The target is YjbR, a protein from Actinomycetes, of which the sequence used here may represent a single domain. The site lies on its helices, and the binder is a 114-residue nanobody.

Target sequence: MATWEEVVALGAELPETEESTWYRTPALKVAGKGFARLRTEAEGGLVLFCGLDEKAALLAAGDPAFFTTPHYDGHGSILVDLDRVDGQQLRELLTESWRRKAPRRLVS

Starting nanobody: QVQLQESGGGLVQAGGSLRLSCAASGSDVSDGSMGWYRQAPGKQREFVAISFTRMTVAAGSVKGRFTISRDNAKNTVYLQMNSLEPEDTAVYYCNVNIGGQKYWGQGTQVTVSA

One stretch of the site presents the acidic Asp53 and Glu54, followed by the nonpolar Ala57, Leu58, Ala60 and Ala61. Another presents Leu93 among the polar Gln89, Glu92, Glu96 and Arg99. Numbering runs sequentially along each chain and follows no antibody scheme. All structures and binding effects described here are computed rather than measured, and may be mistaken.

At the start, the nanobody's CDR2 loop supplies Phe52, Arg54, Met55 and Val57 to the interface. Framework Phe47 lies against the target's alanines, framework Gly60 makes a backbone hydrogen bond to target Ala61, and Asn97 in CDR3 hydrogen-bonds to target Asp53. Each trial makes one substitution in the best nanobody so far, called the incumbent.

Trial 1, Asn97Lys in CDR3, is predicted to be tolerated. The asparagine's hydrogen bond to target Asp53 gives way to a salt bridge, with the lysine also resting against that residue. A charge pair must pay for shedding water, which may explain why it offers no advantage. The incumbent keeps Asn97.

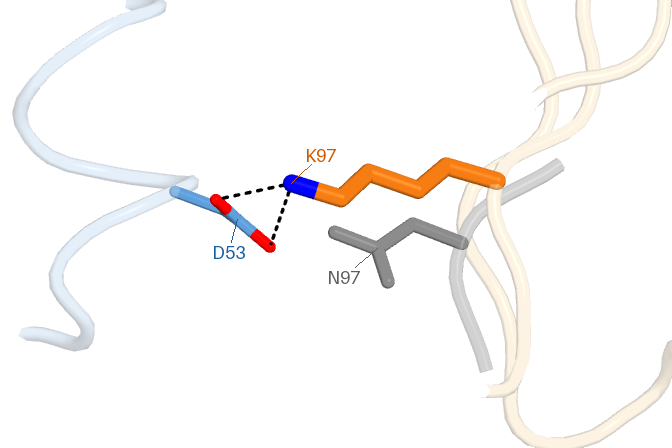
Asn97Lys beside target Asp53, with the old side chain in gray, the new one in orange and target residues in blue. Only one of the repeated predictions is pictured each time, with dashes for its possible hydrogen bonds; the text counts only contacts that most of the models share.

In trial 2, Thr53Val in CDR2 leaves predicted binding about the same. Neither residue maintains contact with the target, so exchanging a hydroxyl for a methyl group has little to act on. Binder Met55 picks up target Leu58, but the starting design stays.

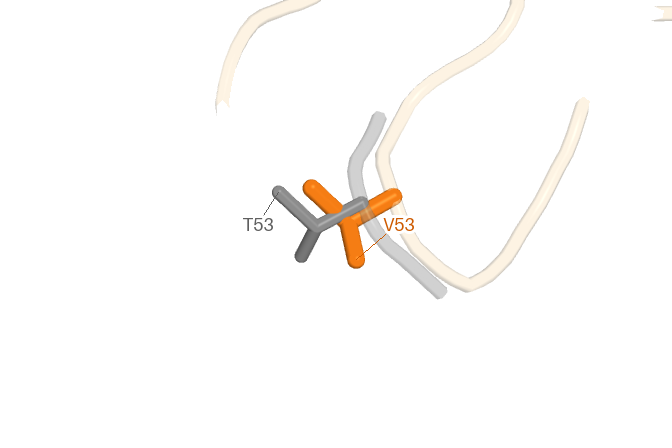
Thr53Val, with no target residue near enough to be drawn.

Trial 3 makes Ile50Leu in CDR2, and predicted affinity increases. Isoleucine only grazes target Ala57, whereas leucine, branching farther from the backbone, sits against both Ala57 and Glu54. The pose shifts as well. Binder Ser33 gains a hydrogen bond to target Glu54, binder Lys102 forms a salt bridge with target Asp53, and binder Met55 reaches target Glu92. Meanwhile, binder Phe47 leaves target Ala61, and binder Phe52 leaves target Asp53 and Ala57. The benefit probably comes from this whole rearrangement. The Leu50 design becomes the incumbent.

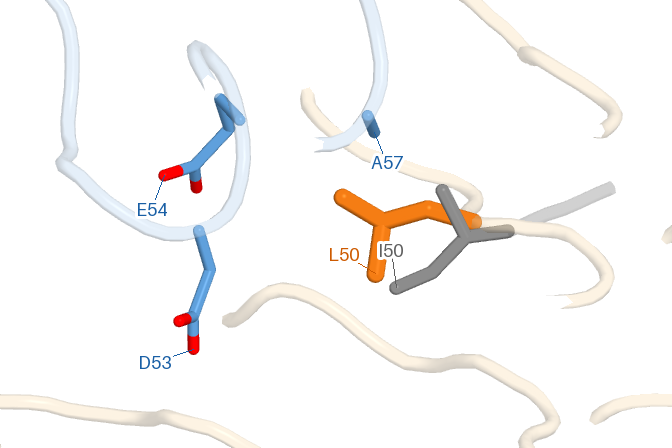
Ile50Leu with target Asp53, Glu54 and Ala57.

Trial 4, Ala59Pro in CDR2, is predicted to be severely damaging. The alanine only brushes target Ala60 and Ala61, yet the proline variant cannot be placed reliably on the target. So light a contact hardly explains the loss. More likely, proline's ring and missing amide hydrogen disturb the local backbone. Ala59 stays.

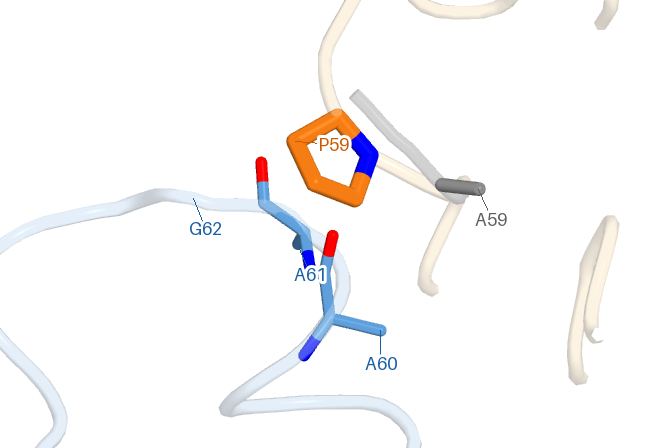
Ala59Pro laid onto the incumbent's pose, near target Ala60, Ala61 and Gly62.

With Phe52Leu in CDR2, trial 5, predicted binding is much weaker. In the incumbent, the phenyl ring lies against target Glu54, Leu58 and Leu93, linking the two stretches of the site. Leucine yields no dependable pose, which suggests that a nonpolar side chain also needs the ring's reach or flat shape. Phe52 is retained.

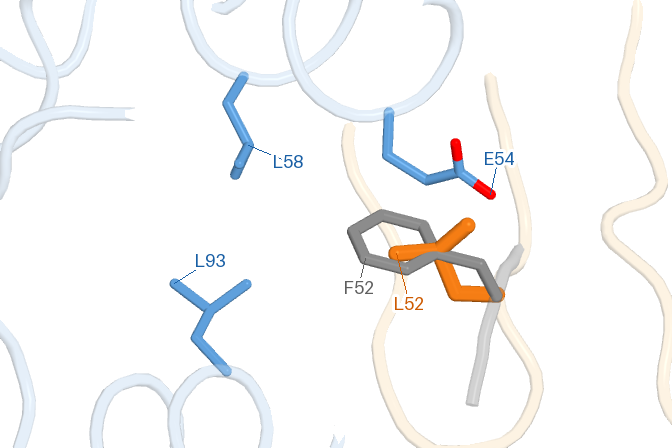
Phe52Leu laid onto the incumbent's pose, with target Glu54, Leu58 and Leu93.

Trial 6 tests Phe52Met, which is disfavored by the calculation. Methionine keeps the contact with target Glu54 but loses both target leucines, and a new contact between binder Arg54 and target Thr95 does not make up for them. A slender, flexible chain seems unable to cover the surface that the ring does. The incumbent stands.

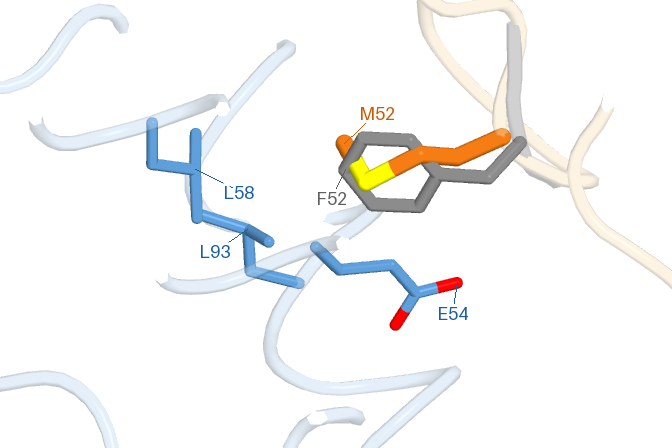
Phe52Met with target Glu54, Leu58 and Leu93.

In trial 7, Phe52Pro, predicted affinity decreases sharply, and no convincing complex emerges. Proline's ring folds back onto its own backbone, so it is unlikely to reach target Leu58 and Leu93 as phenylalanine does, and it may also bend the loop. The substitution is discarded.

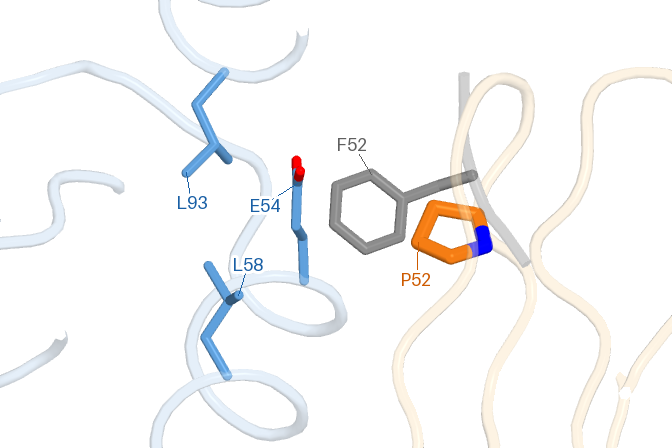
Phe52Pro with target Glu54, Leu58 and Leu93.

Trial 8, Met55Asn in CDR2, gives weaker predicted binding. Methionine lies along target Gln89, Glu92 and Leu93, while the shorter, polar asparagine instead hydrogen-bonds to target Glu54. The pose shifts, restoring the starting contacts of binder Phe47 and Phe52, but binder Leu50 loses target Glu54 and Ala57, and the hydrogen bond from binder Ser33 disappears. Methionine's nonpolar length apparently helps hold the incumbent's arrangement, and it is kept.

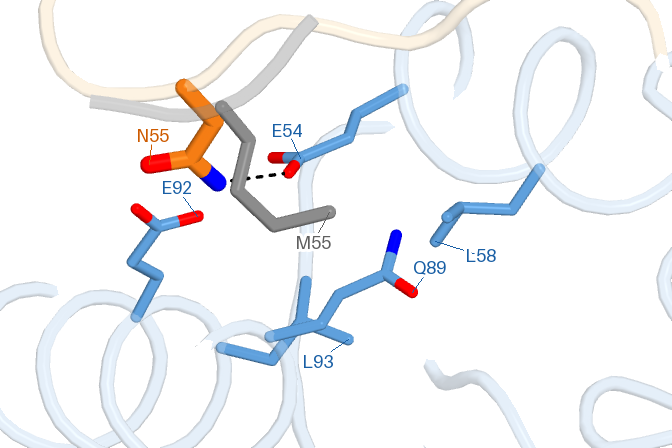
Met55Asn among target Glu54, Leu58, Gln89, Glu92 and Leu93.

Trial 9 makes Lys102Asn in CDR3, and the change is predicted to be damaging. The salt bridge to target Asp53 goes, and asparagine finds no lasting partner. Binder Ser33 also moves its hydrogen bond from target Glu54 to Asp53. These contacts alone do not establish what causes the decline. The incumbent is unchanged.

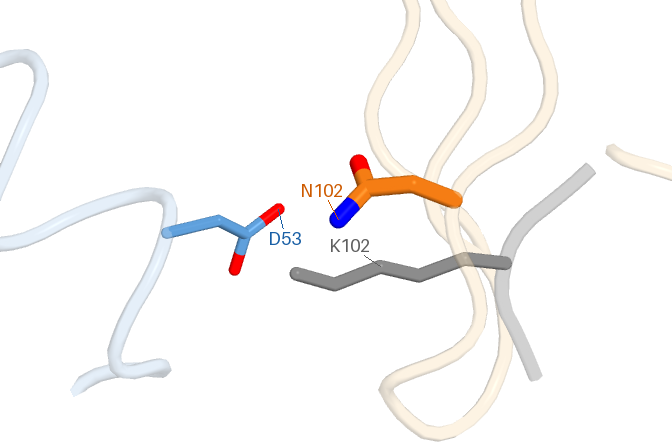
Lys102Asn near target Asp53.

Trial 10, Thr53Gly in CDR2, is predicted to be advantageous. In the incumbent's pose, threonine rests against target Glu96. Glycine scarcely meets it, and binder Ser33 loses its hydrogen bond to target Glu54, so the contacts do not account for the gain. Valine, which made no difference in the starting design, shares threonine's branched shape, and glycine may give the loop room or backbone freedom that neither allows. Gly53 joins Leu50 in the incumbent.

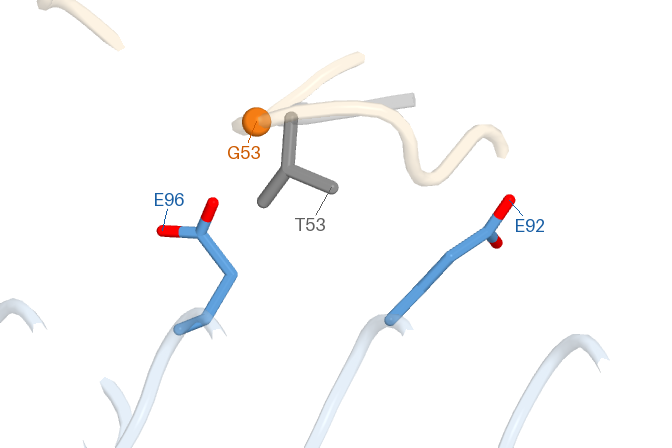
Thr53Gly with target Glu92 and Glu96.

In trial 11, Ala58Tyr in CDR2 has no clear effect on predicted affinity. Despite its size, tyrosine only skims target Ala61, as alanine does, so the side chain probably points away from the interface. Binder Phe47 loses its contact with target Ala60. The substitution is not adopted.

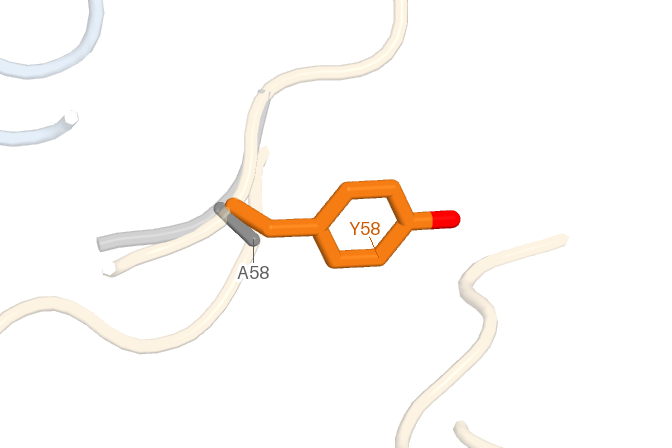
Ala58Tyr, with no target residue within drawing range.

For trial 12, Leu50Tyr, predicted affinity decreases. Tyrosine retains leucine's contacts with target Glu54 and Ala57 and adds Asp53, while binder Ser33 regains its hydrogen bond to target Glu54. More contact need not mean a better fit: the large ring may crowd the acidic side chains or deprive them of water. Leu50 remains.

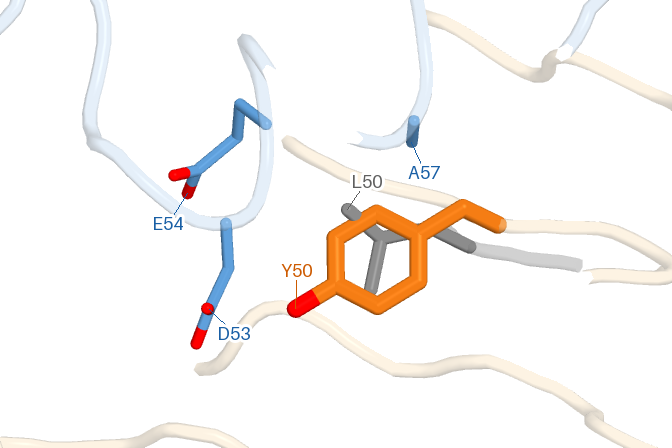
Leu50Tyr against target Asp53, Glu54 and Ala57.

Trial 13, Ala58Val, is predicted to be tolerated. Valine has the same marginal contact with target Ala61 as alanine. Taken with the tyrosine result, this suggests that side-chain size matters little at this binder position. The incumbent keeps its alanine.

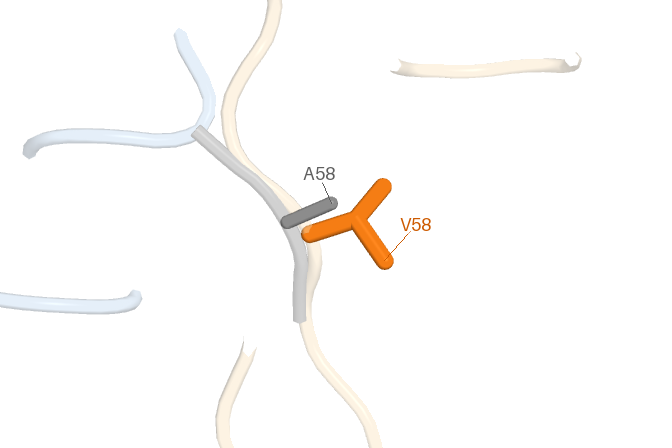
Ala58Val, with no target residue close enough to appear.

Trial 14, Lys102Ser, is favored by the calculation. The salt bridge to target Asp53 is lost, and serine makes no persistent contact of its own. However, binder Ser33 now hydrogen-bonds to Asp53, and binder Asn97 settles against it, so a small residue may let these neighbors approach. Asparagine at 102 also removed the bridge and brought Ser33 to Asp53, yet fared worse, so neither event explains the outcomes by itself. That trial also preceded Thr53Gly, leaving side chain and background entangled. Ser102 enters the incumbent.

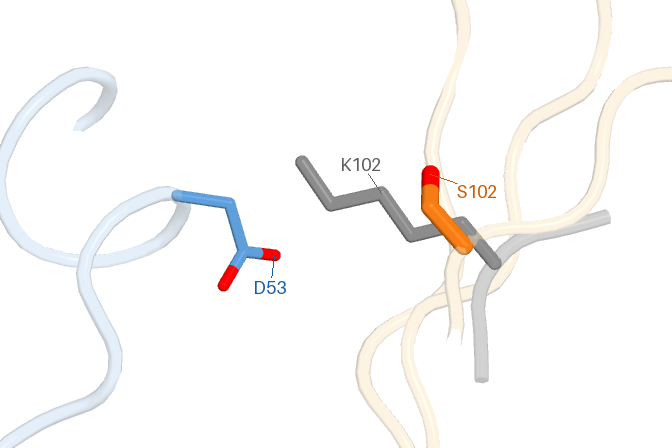
Lys102Ser near target Asp53.

In trial 15, Phe52His is strongly disfavored by the calculation, and no trustworthy pose is found. Histidine offers a flat ring, but one that is smaller and more polar, and presumably a poor replacement against target Leu58 and Leu93. Together with the leucine, methionine and proline variants, this points to a need for size, flatness and nonpolar character at once. Phe52 stays.

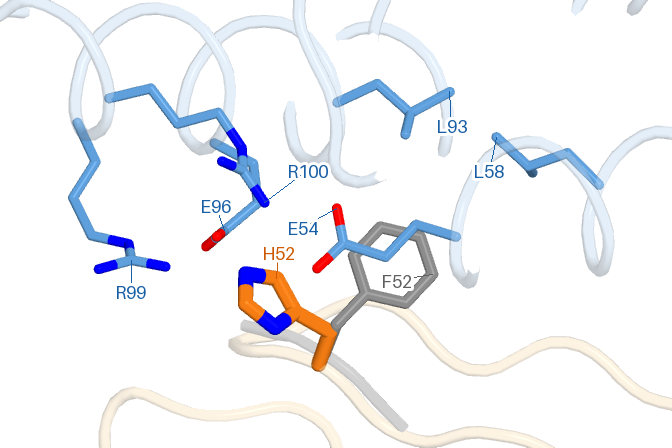
Phe52His laid onto the incumbent's pose, with surrounding target residues including Glu54, Leu58 and Leu93.

Trial 16 makes Arg54Leu in CDR2, and predicted binding is essentially unchanged. Both side chains lean on target Glu92, and the arginine forms no salt bridge with it. The contact therefore seems to need only some side-chain bulk, with charge contributing little. Arg54 is kept.

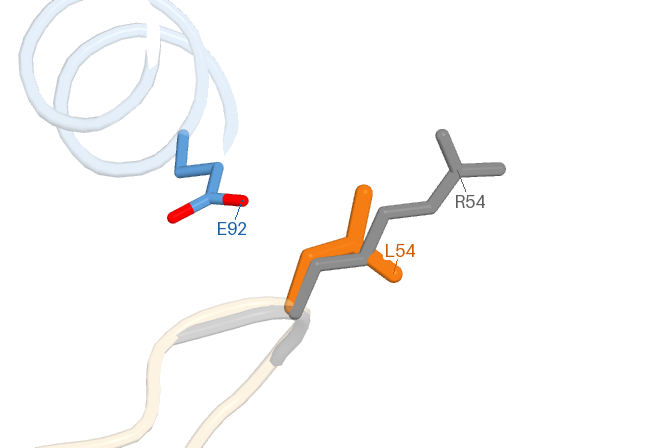
Arg54Leu beside target Glu92.

Trial 17, Asp31Ser in CDR1, is predicted to be neutral. Aspartate has only a glancing contact with target Arg99, and serine has no steady one. The opposite charges are probably too loosely associated to matter, and the incumbent retains Asp31.

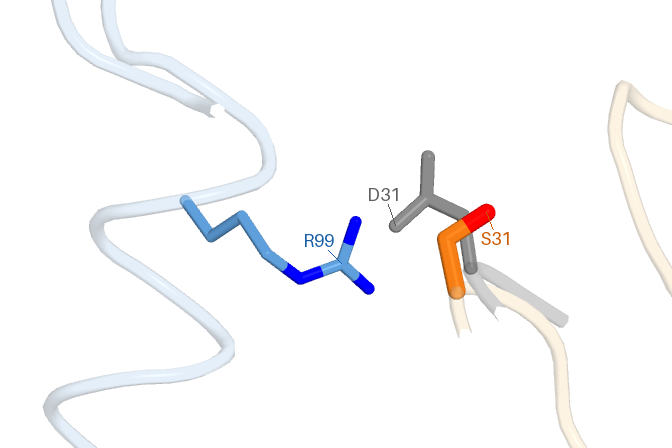
Asp31Ser near target Arg99.

With Met55Arg in trial 18, predicted affinity decreases greatly. Methionine's contacts with target Gln89, Glu92 and Leu93 give way to a complex that cannot be modelled with confidence. Although Glu92 might seem to invite a positive charge, arginine would probably have to bury that charge beside Leu93. As with asparagine, a polar replacement appears ill suited here, and Met55 remains.

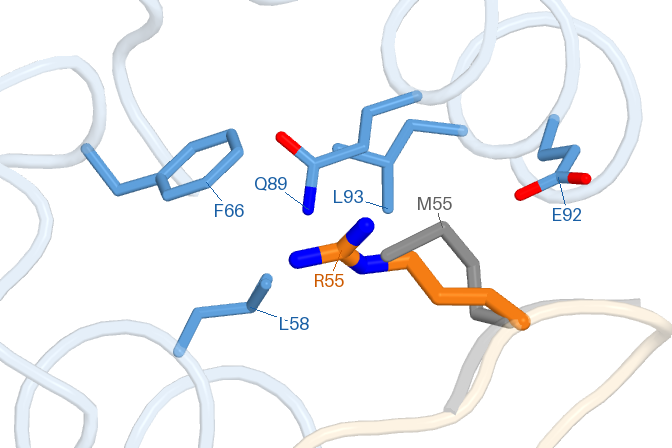
Met55Arg laid onto the incumbent's pose, among target Leu58, Phe66, Gln89, Glu92 and Leu93.

Trial 19, Ser33Tyr in CDR1, is predicted to be very damaging. Serine hydrogen-bonds to target Asp53, whereas the tyrosine variant finds no reliable position on the target. Both have a hydroxyl, but tyrosine holds it much farther out, on a ring that probably does not fit. Ser33 is retained.

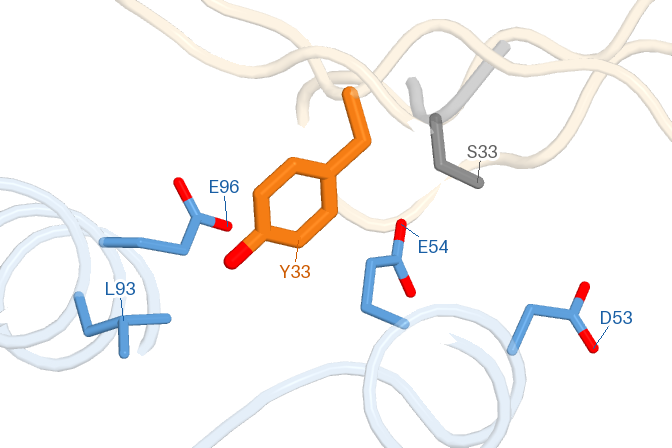
Ser33Tyr laid onto the incumbent's pose, with target Asp53, Glu54, Leu93 and Glu96.

The best design overall is the incumbent from trial 14, carrying Ile50Leu, Thr53Gly and Lys102Ser. Its predicted binding is far stronger than that of the starting nanobody, and its interface is modelled with confidence.

Final nanobody: QVQLQESGGGLVQAGGSLRLSCAASGSDVSDGSMGWYRQAPGKQREFVALSFGRMTVAAGSVKGRFTISRDNAKNTVYLQMNSLEPEDTAVYYCNVNIGGQSYWGQGTQVTVSA

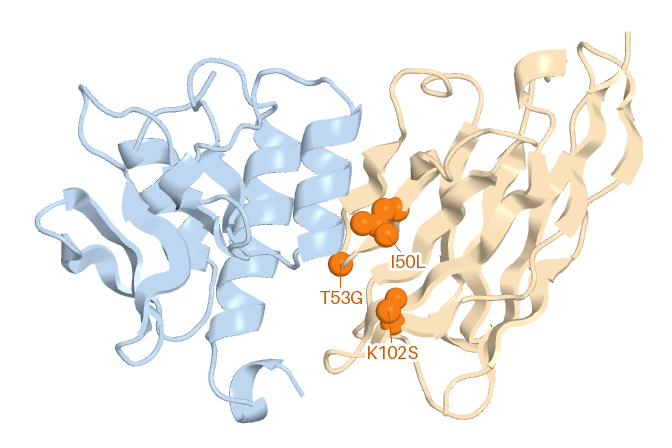
The whole final complex, with the target in pale blue, the binder in pale orange and the positions changed from the start as orange spheres.

For this target, the predictions favor a nonpolar core supplied by CDR2. Binder position 52 calls for phenylalanine's broad ring against target Glu54, Leu58 and Leu93, and position 55 for a long, uncharged chain such as methionine along target Gln89, Glu92 and Leu93. At binder position 50, leucine suits the surface of target Asp53, Glu54 and Ala57 better than isoleucine or tyrosine. Binder Phe47 and Val57 extend the nonpolar contact around target Ala57, although neither is tested by substitution.

At target Asp53, the favored design uses neutral hydrogen bonds from binder Ser33 and Asn97, with no need for a salt bridge. Small residues are preferred nearby, glycine at binder position 53 and serine at 102, probably for indirect reasons. Binder positions 31, 54 and 58 are indifferent to the replacements tried. The predictions argue against replacing Phe52, putting a polar or charged residue at 55, adding a bulky ring at 33 or 50, and introducing proline at 52 or 59.